The target is ribosome-binding factor A from a Chloroflexota bacterium.

Target sequence: MAHRKERADSFIQQELTIILRDKVRDPRVAALTITEVSLTQDRRLARVYVASFADQDTIKEGLAALESAKGVLRRELARVLHWPWTPELIFRLDRSWQQGERIDQLLDEVRREREAQEETVDRDSAADSDGNPAP

Starting minibinder: NKIKKRKLLRKLLKFFKFIKKFLRIAYEYAKKRGNKEGMKIVKEAMKAAFEVFKELEDEILNQ

Computed backbone of the complex, before any changes:
């Protein structure tokens, strides 16, 4: 099960990487690199994670350009998948890859602020953590 | 050749996924120990690995 999902994820990442190079000539998209693809279990949705070490404005423009190209990307993906359907594409920034230090600093600030206002959370914070990838 | 390009890219993506996982584990280990210098070193390694990955990816795709 995990091997089949990994193979499908990797195949879609591979093909989208090629499609982006061949069919989308927008230099704003070229600033982004696809680092991971995660399909849902029903294969209806593909989360496409991108990363870049460019500044925030460049990343923002690249993501917007990528959203504008979503239809073309999905159409080209359909041509190579040969599935009865083509998953929807959702683009996400891969924060675990490029912003670990900033993310850690932000989390520390949020934690300090929460501890300052906190005790009400003490009740039983079966709070969601972001360790659970959604199927 | 198209088949060769795809095979190389697939191998690169698999290898890079392994490297990413390894570096993430190393970063979390340093973080748990409060080792700020280790966290910084791993973070620089992550950036370097990403840059190498992008260069190799570009090389493969330009074939």
């Amino acid at each position: 099960m995990a091997h089949r999902k990994e193979r499908a994820d990797s195949f879609i990442q591979q093909e989208l990487t090629i499609i982006l190079r061949d069919k989308v000539r927008d230099p704003r998209v070229a600033a982004l690199t696809i680092t991971e693809v995660s399909l849902t279990q029903d294969r209806r949705l593909a989360r496409v994670y991108v990363a870049s070490f460019a500044d925030q404005d460049t990343i923002k423009e690249g993501l917007a350009a990528l959203e504008s190209a979503k239809g073309v990307l999905r159409r080209e993906l359909a041509r190579v998948l040969h599935w009865p359907w083509t998953p929807e594409l959702i683009f996400r920034l891969d924060r675990s890859w490029q912003q670990g230090e900033r993310i850690d600093q932000l989390l520390d600030e949020v934690r300090r602020e929460r501890e300052a206002q906190e005790e009400t959370v003490d009740r039983d914070s079966a709070a969601d953590s972001d360790g659970n990838p959604a199927p | 050749n198209k088949i060769k390009k795809r095979k190389l890219l697939r191998k690169l993506l698999k290898f890079f996924k392994f490297i990413k996982k390894f570096l993430r584990i190393a970063y979390e280990y340093a973080k748990k120990r409060g080792n700020k210098e280790g966290m910084k070193i791993v973070k620089e390694a992550m950036k370097a690995a990403f840059e190498v990955f992008k260069e190799l990816e570009d090389e493969i795709l330009n074939q």

All structures and outcomes here were predicted by computer, with no experimental testing.

The first mutant changed binder Lys31 to Glu, Lys40 to Arg and Met46 to Tyr. Lys31 had formed a salt bridge with target Asp104, Lys40 had no stable partner, and Met46 lay against target Trp97. Predicted binding was essentially unchanged, so the start remained the working design. Tyr46 reached target Phe53 as well as Trp97, perhaps offsetting the lost salt bridge.

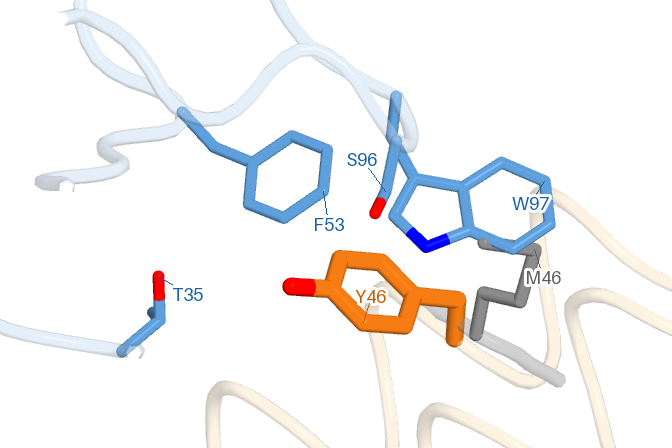
Met46 to Tyr near target Phe53 and Trp97, with the old side chain gray, the new one orange and target residues blue. Here and below, any dashes link polar atoms that lie close in one sampled model; the text counts only contacts that most of the models share.

Next came Arg24 to Phe, Lys40 to Arg and Lys43 to Tyr. Only Lys43 had engaged the target, touching Gly100 and pairing with Glu101. This mutant ranked lower. Phe24 met target Ser96 and Tyr43 spread over target Phe53, Gly100, Glu101 and Asp104. However, Arg40 sat near target Arg111 and binder Glu44 near target Asp104, so repulsion may have outweighed the packing.

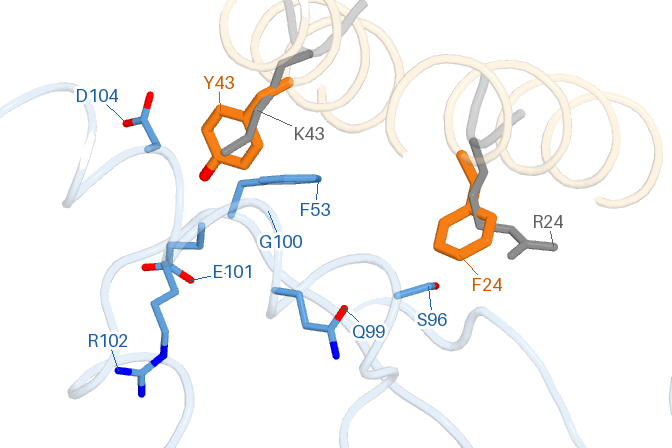
Lys43 to Tyr and Arg24 to Phe, with target Phe53, Ser96, Gly100, Glu101 and Asp104.

Lys20 to Glu and Asp58 to Thr altered charges on both binder helices. Lys20 had bridged target Glu36 and Asp94 while resting on Trp97, and Asp58 had paired with target Arg21. The modelled interface deteriorated sharply. The binder shifted, Thr58 found no partner, and Glu20 faced target Asp94, probably turning attraction into repulsion.

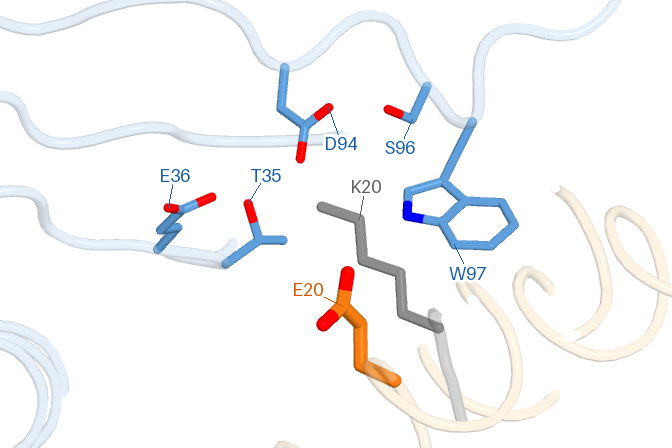
Lys20 to Glu beside target Glu36, Asp94 and Trp97.

Arg6 to His was combined with Lys43 to Leu. Arg6 had lain along target Gln14 and Ile18 and paired with Glu15, while Lys43 paired with target Glu101. The mutant came out behind in the prediction. In a shifted pose, His6 hydrogen-bonded to target Glu15 and Leu43 touched target Gln99 and Ile103. These were plausibly poor substitutes for the salt bridges.

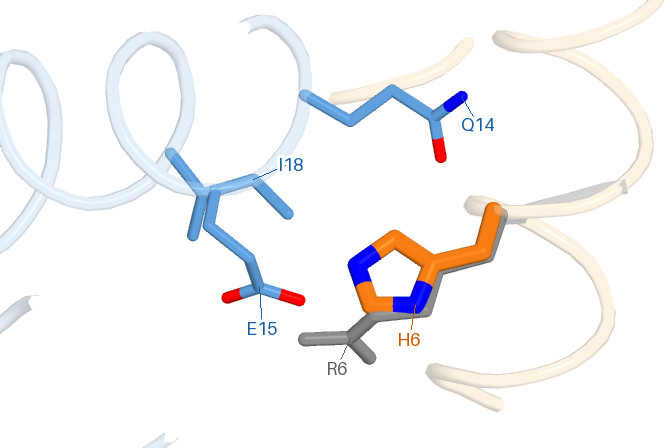
Arg6 to His near target Gln14, Glu15 and Ile18, with the old binder overlaid on the new pose.

Another mutant carried Lys20 to Ile, Lys47 to Arg and Asp58 to Glu. The old residues had contacted the target's Glu36/Asp94 patch, Phe53 and Arg21, respectively. Predicted binding was reduced. Arg47 and Glu58 kept those partners, and Ile20 lay on target Ser96 and Trp97. The likelier costs were the missing charge at position 20 and a shift that pulled binder Arg6 from its partners.

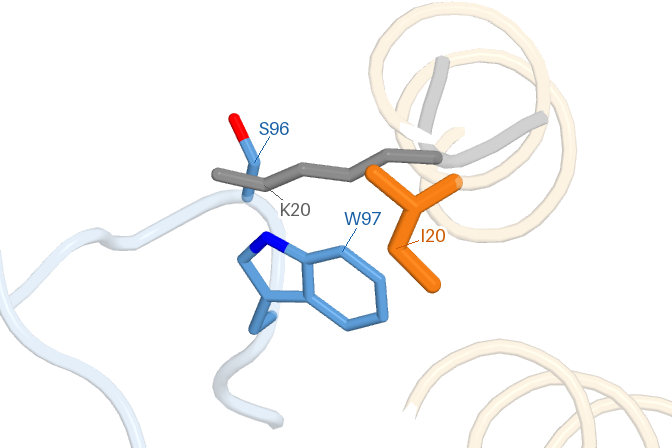
Lys20 to Ile by target Ser96 and Trp97, with the old binder overlaid on the new pose.

Lys31 to Arg and Phe53 to Leu replaced binder residues touching target Asp104 and Thr33, respectively. The pair ranked lower. Arg31 made no lasting contact, although binder Lys43 picked up target Asp104. Leu53 only grazed target Thr33, suggesting that a ring covers this strand residue better.

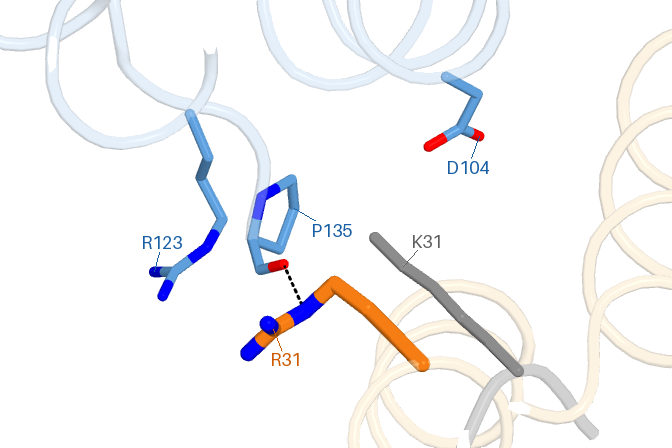
Lys31 to Arg, with target Asp104, Arg123 and Pro135.

Leu9 to Asp was tried with Lys31 to Ile. Leu9 had nestled among target Gln14, Thr17 and Ile18, and Lys31 paired with target Asp104. The mutant fell far behind in the prediction, with no reliable binding mode. Burying a carboxylate against target Ile18 would be costly, though the edits were not separated.

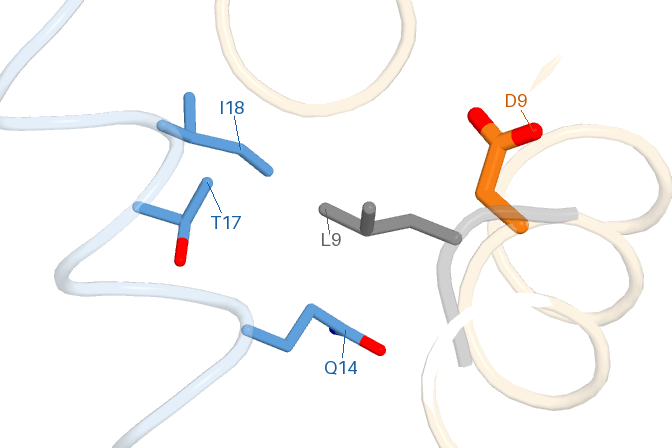
Leu9 to Asp near target Gln14, Thr17 and Ile18, overlaid on the working design's pose.

Lys20 to Met, Tyr27 to Arg and Asp58 to Gln followed. Lys20 and Asp58 had their salt bridges, while Tyr27 covered target Gly100 and hydrogen-bonded to Asp104. Predicted binding was greatly reduced, and the binder could not be placed with confidence. Losing charge pairs and an aromatic contact together may have been too much.

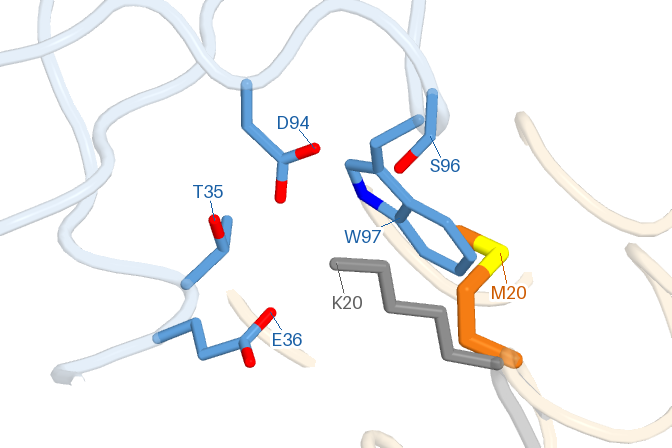
Lys20 to Met near target Glu36, Asp94 and Trp97, overlaid on the working design's pose.

Leu13 to Ile and Phe53 to Tyr changed binder residues resting on target Gln13 and Gln14, and on target Thr33, respectively. The modelled interface improved, and this became the working design. Both kept their partners, so the contacts do not explain the gain. Tyrosine does retain the ring while adding a hydroxyl, which could suit this polar surface.

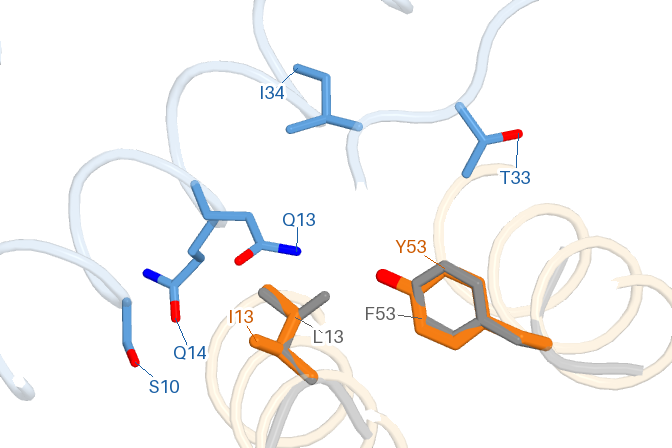
Leu13 to Ile and Phe53 to Tyr, with target Gln13, Gln14 and Thr33.

On that background came Arg6 to Asn and Lys20 to His, replacing the partners of target Glu15 and of target Glu36 and Asp94. The mutant ranked far lower and had no dependable pose. Both replacements are shorter and largely neutral, so they probably could not serve these acidic sites.

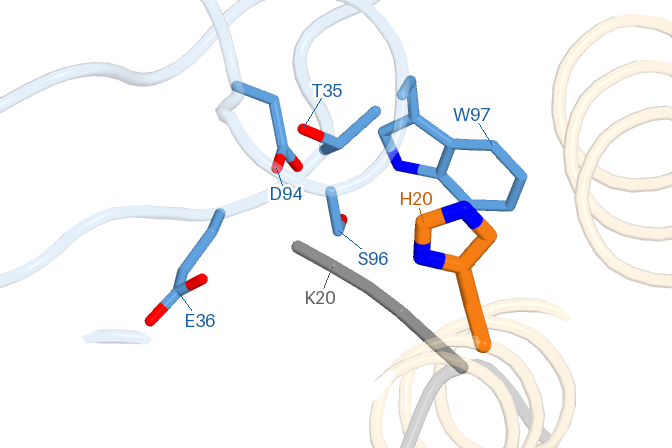
Lys20 to His near target Glu36, Asp94 and Trp97, overlaid on the working design's pose.

Lys20 to Tyr was paired with Phe50 to Trp. Lys20 still held its acidic partners, and Phe50 covered target Thr33, Ala51, Ser52, Phe53 and Trp97. The prediction came out about level, and neither edit was kept. As the binder shifted, Tyr20 met target Phe53 and Trp97 and hydrogen-bonded to the backbone of Trp97 and Gln98, while Trp50 added target Thr35. This may have compensated for the salt bridges lost by binder Lys20 and Arg6.

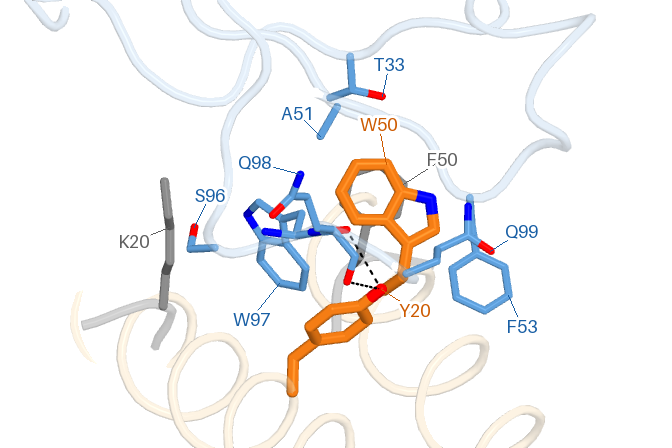
Phe50 to Trp and Lys20 to Tyr among target Thr33, Phe53, Trp97 and Gln98.

Arg6 to Ser, Leu61 to Tyr and Asn62 to Asp involved the binder's ends. Arg6 had paired with target Glu15, Leu61 touched target Ile18 and Arg21, and Asn62 hydrogen-bonded to that arginine. The modelled interface deteriorated badly. Tyr61 kept its partners, but Ser6 only brushed the target, Asp62 was unengaged, and binder Lys54 approached target Arg21. Lost polar contacts and repulsion could both have contributed.

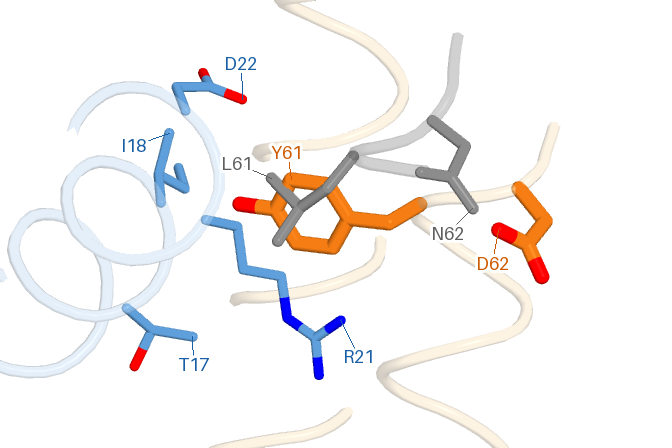
Leu61 to Tyr and Asn62 to Asp beside target Ile18 and Arg21.

Lys47 to Gln and Tyr53 to Glu replaced the binder residues lying on target Phe53 and Thr33, respectively. Predicted binding dropped steeply, leaving no trustworthy pose. As with leucine earlier, removing the ring at binder position 53 is a plausible cause, though Gln47 may share the blame.

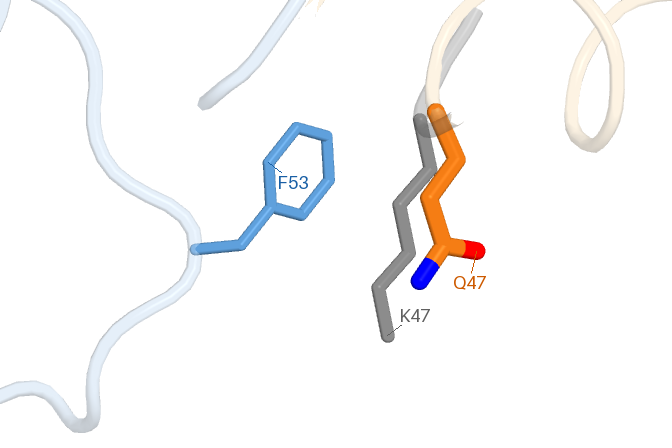
Lys47 to Gln beside target Phe53, overlaid on the working design's pose.

Phe16 to Val accompanied Met46 to Tyr. Both old residues had touched target Trp97, and Met46 also Ser96. This mutant ranked lower. The same partners remained, but Tyr46 did not reach target Phe53 this time, and binder Leu61 left target Ile18. The smaller valine may have covered the tryptophan less well.

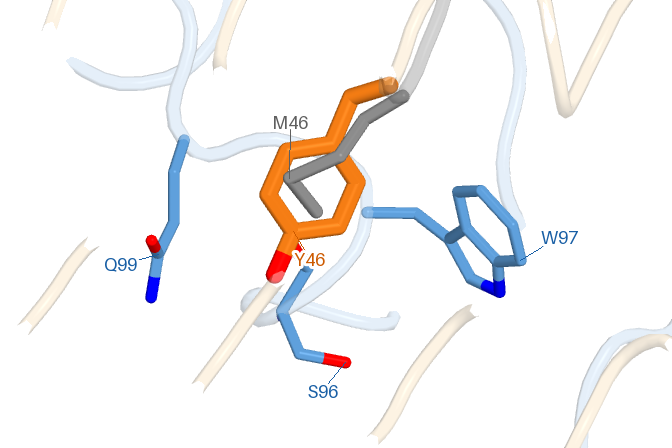
Met46 to Tyr with target Ser96, Trp97 and Gln99.

Arg6 to Ser returned alongside Phe50 to Ile and Glu57 to Asp. Arg6 had paired with target Glu15, Phe50 spanned the target's strand surface and neighboring aromatics, and Glu57 touched target Thr17. The mutant came out far behind in the prediction. Asp57 gained a salt bridge to target Arg21, but Ser6 hardly made contact and Ile50 retained only target Phe53 and Trp97. Shrinking these side chains probably sacrificed too much coverage.

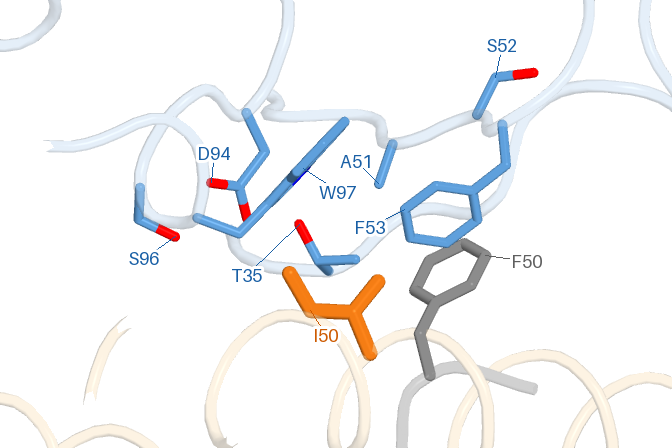
Phe50 to Ile near target Ala51, Ser52, Phe53 and Trp97.

Glu44 to Lys, Met46 to Tyr and Glu57 to Ile were made together. Glu44 had no regular partner, Met46 touched target Ser96 and Trp97, and Glu57 lay on target Thr17. Predicted binding was improved, giving a new working design. Lys44 stayed free, Ile57 kept target Thr17, and Tyr46 contacted target Phe53 and Trp97. A shift also brought binder Leu23 and Tyr27 onto that tryptophan as Lys20 and Phe50 left it. Given Tyr46's mixed history, the gain probably depended on the combination.

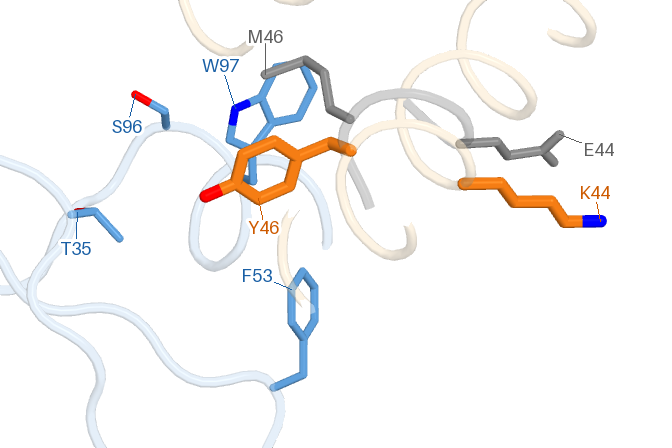
Met46 to Tyr and Glu44 to Lys, with target Thr35, Phe53 and Trp97.

That design then received Lys31 to Glu, Lys40 to Arg and Lys43 to Tyr. Lys31 and Lys40 had no stable contacts here, while Lys43 touched target Trp97 and paired with Asp104. The mutant ranked higher and was kept. Glu31 hydrogen-bonded to target Gln99, Arg40 bridged target Asp104 and Asp108, and Tyr43 lay across target Phe53, Trp97, Gly100, Glu101 and Asp104. Binder Lys20 gave up its salt bridges. All three edits had appeared earlier without a gain, so context probably mattered: Arg24 was present, and Lys44 had replaced a glutamate that could repel target Asp104.

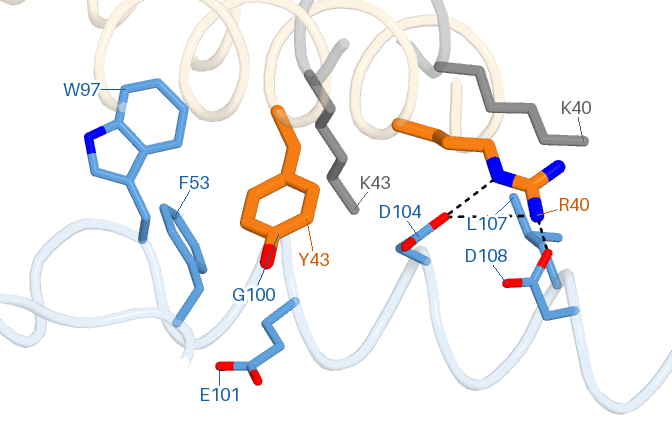
Lys43 to Tyr and Lys40 to Arg against target Phe53, Trp97, Asp104 and Asp108.

This was the best design overall, ranking far above the start with a confidently predicted interface.

Final sequence: NKIKKRKLLRKLIKFFKFIKKFLRIAYEYAEKRGNKEGMRIVYKAYKAAFEVYKELIDEILNQ

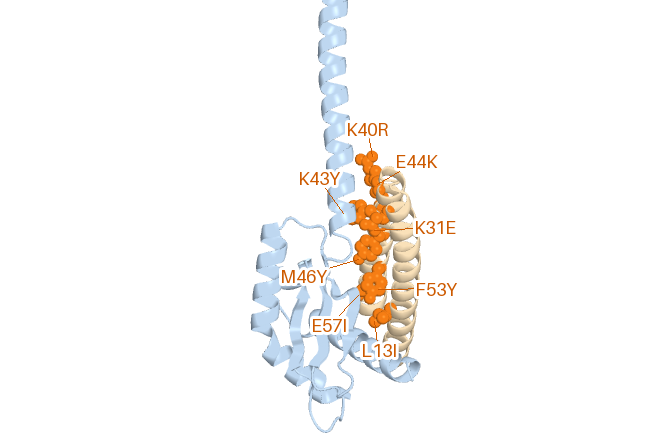
The final complex, with the target pale blue, the binder pale orange and side chains that differ from the start as orange spheres.

For this target, the predictions favor aromatic coverage of Phe53 and Trp97, supplied by binder Tyr27, Tyr43 and Tyr46, and rings at binder positions 50 and 53 over the strand bearing target Thr33. Aliphatic residues at binder positions 9, 13, 57 and 61 suit the target helix running from Gln13 to Arg21. Around these, they favor complementary charges: binder Arg6 for target Glu15, binder Asp58 for target Arg21, and binder Arg40 and Lys44 for the target's Asp104/Asp108 patch. Lysine remains the safest choice at binder position 20, even though it finally hydrogen-bonded to the backbone of target Thr35 instead of pairing with acids.

The predictions argue against acids at binder positions 9, 20 and 53, shorter replacements for Arg6, and smaller side chains at 16, 50 and 53. Because every mutant combined edits, these are inferred preferences, and a substitution's value can change with its neighbors.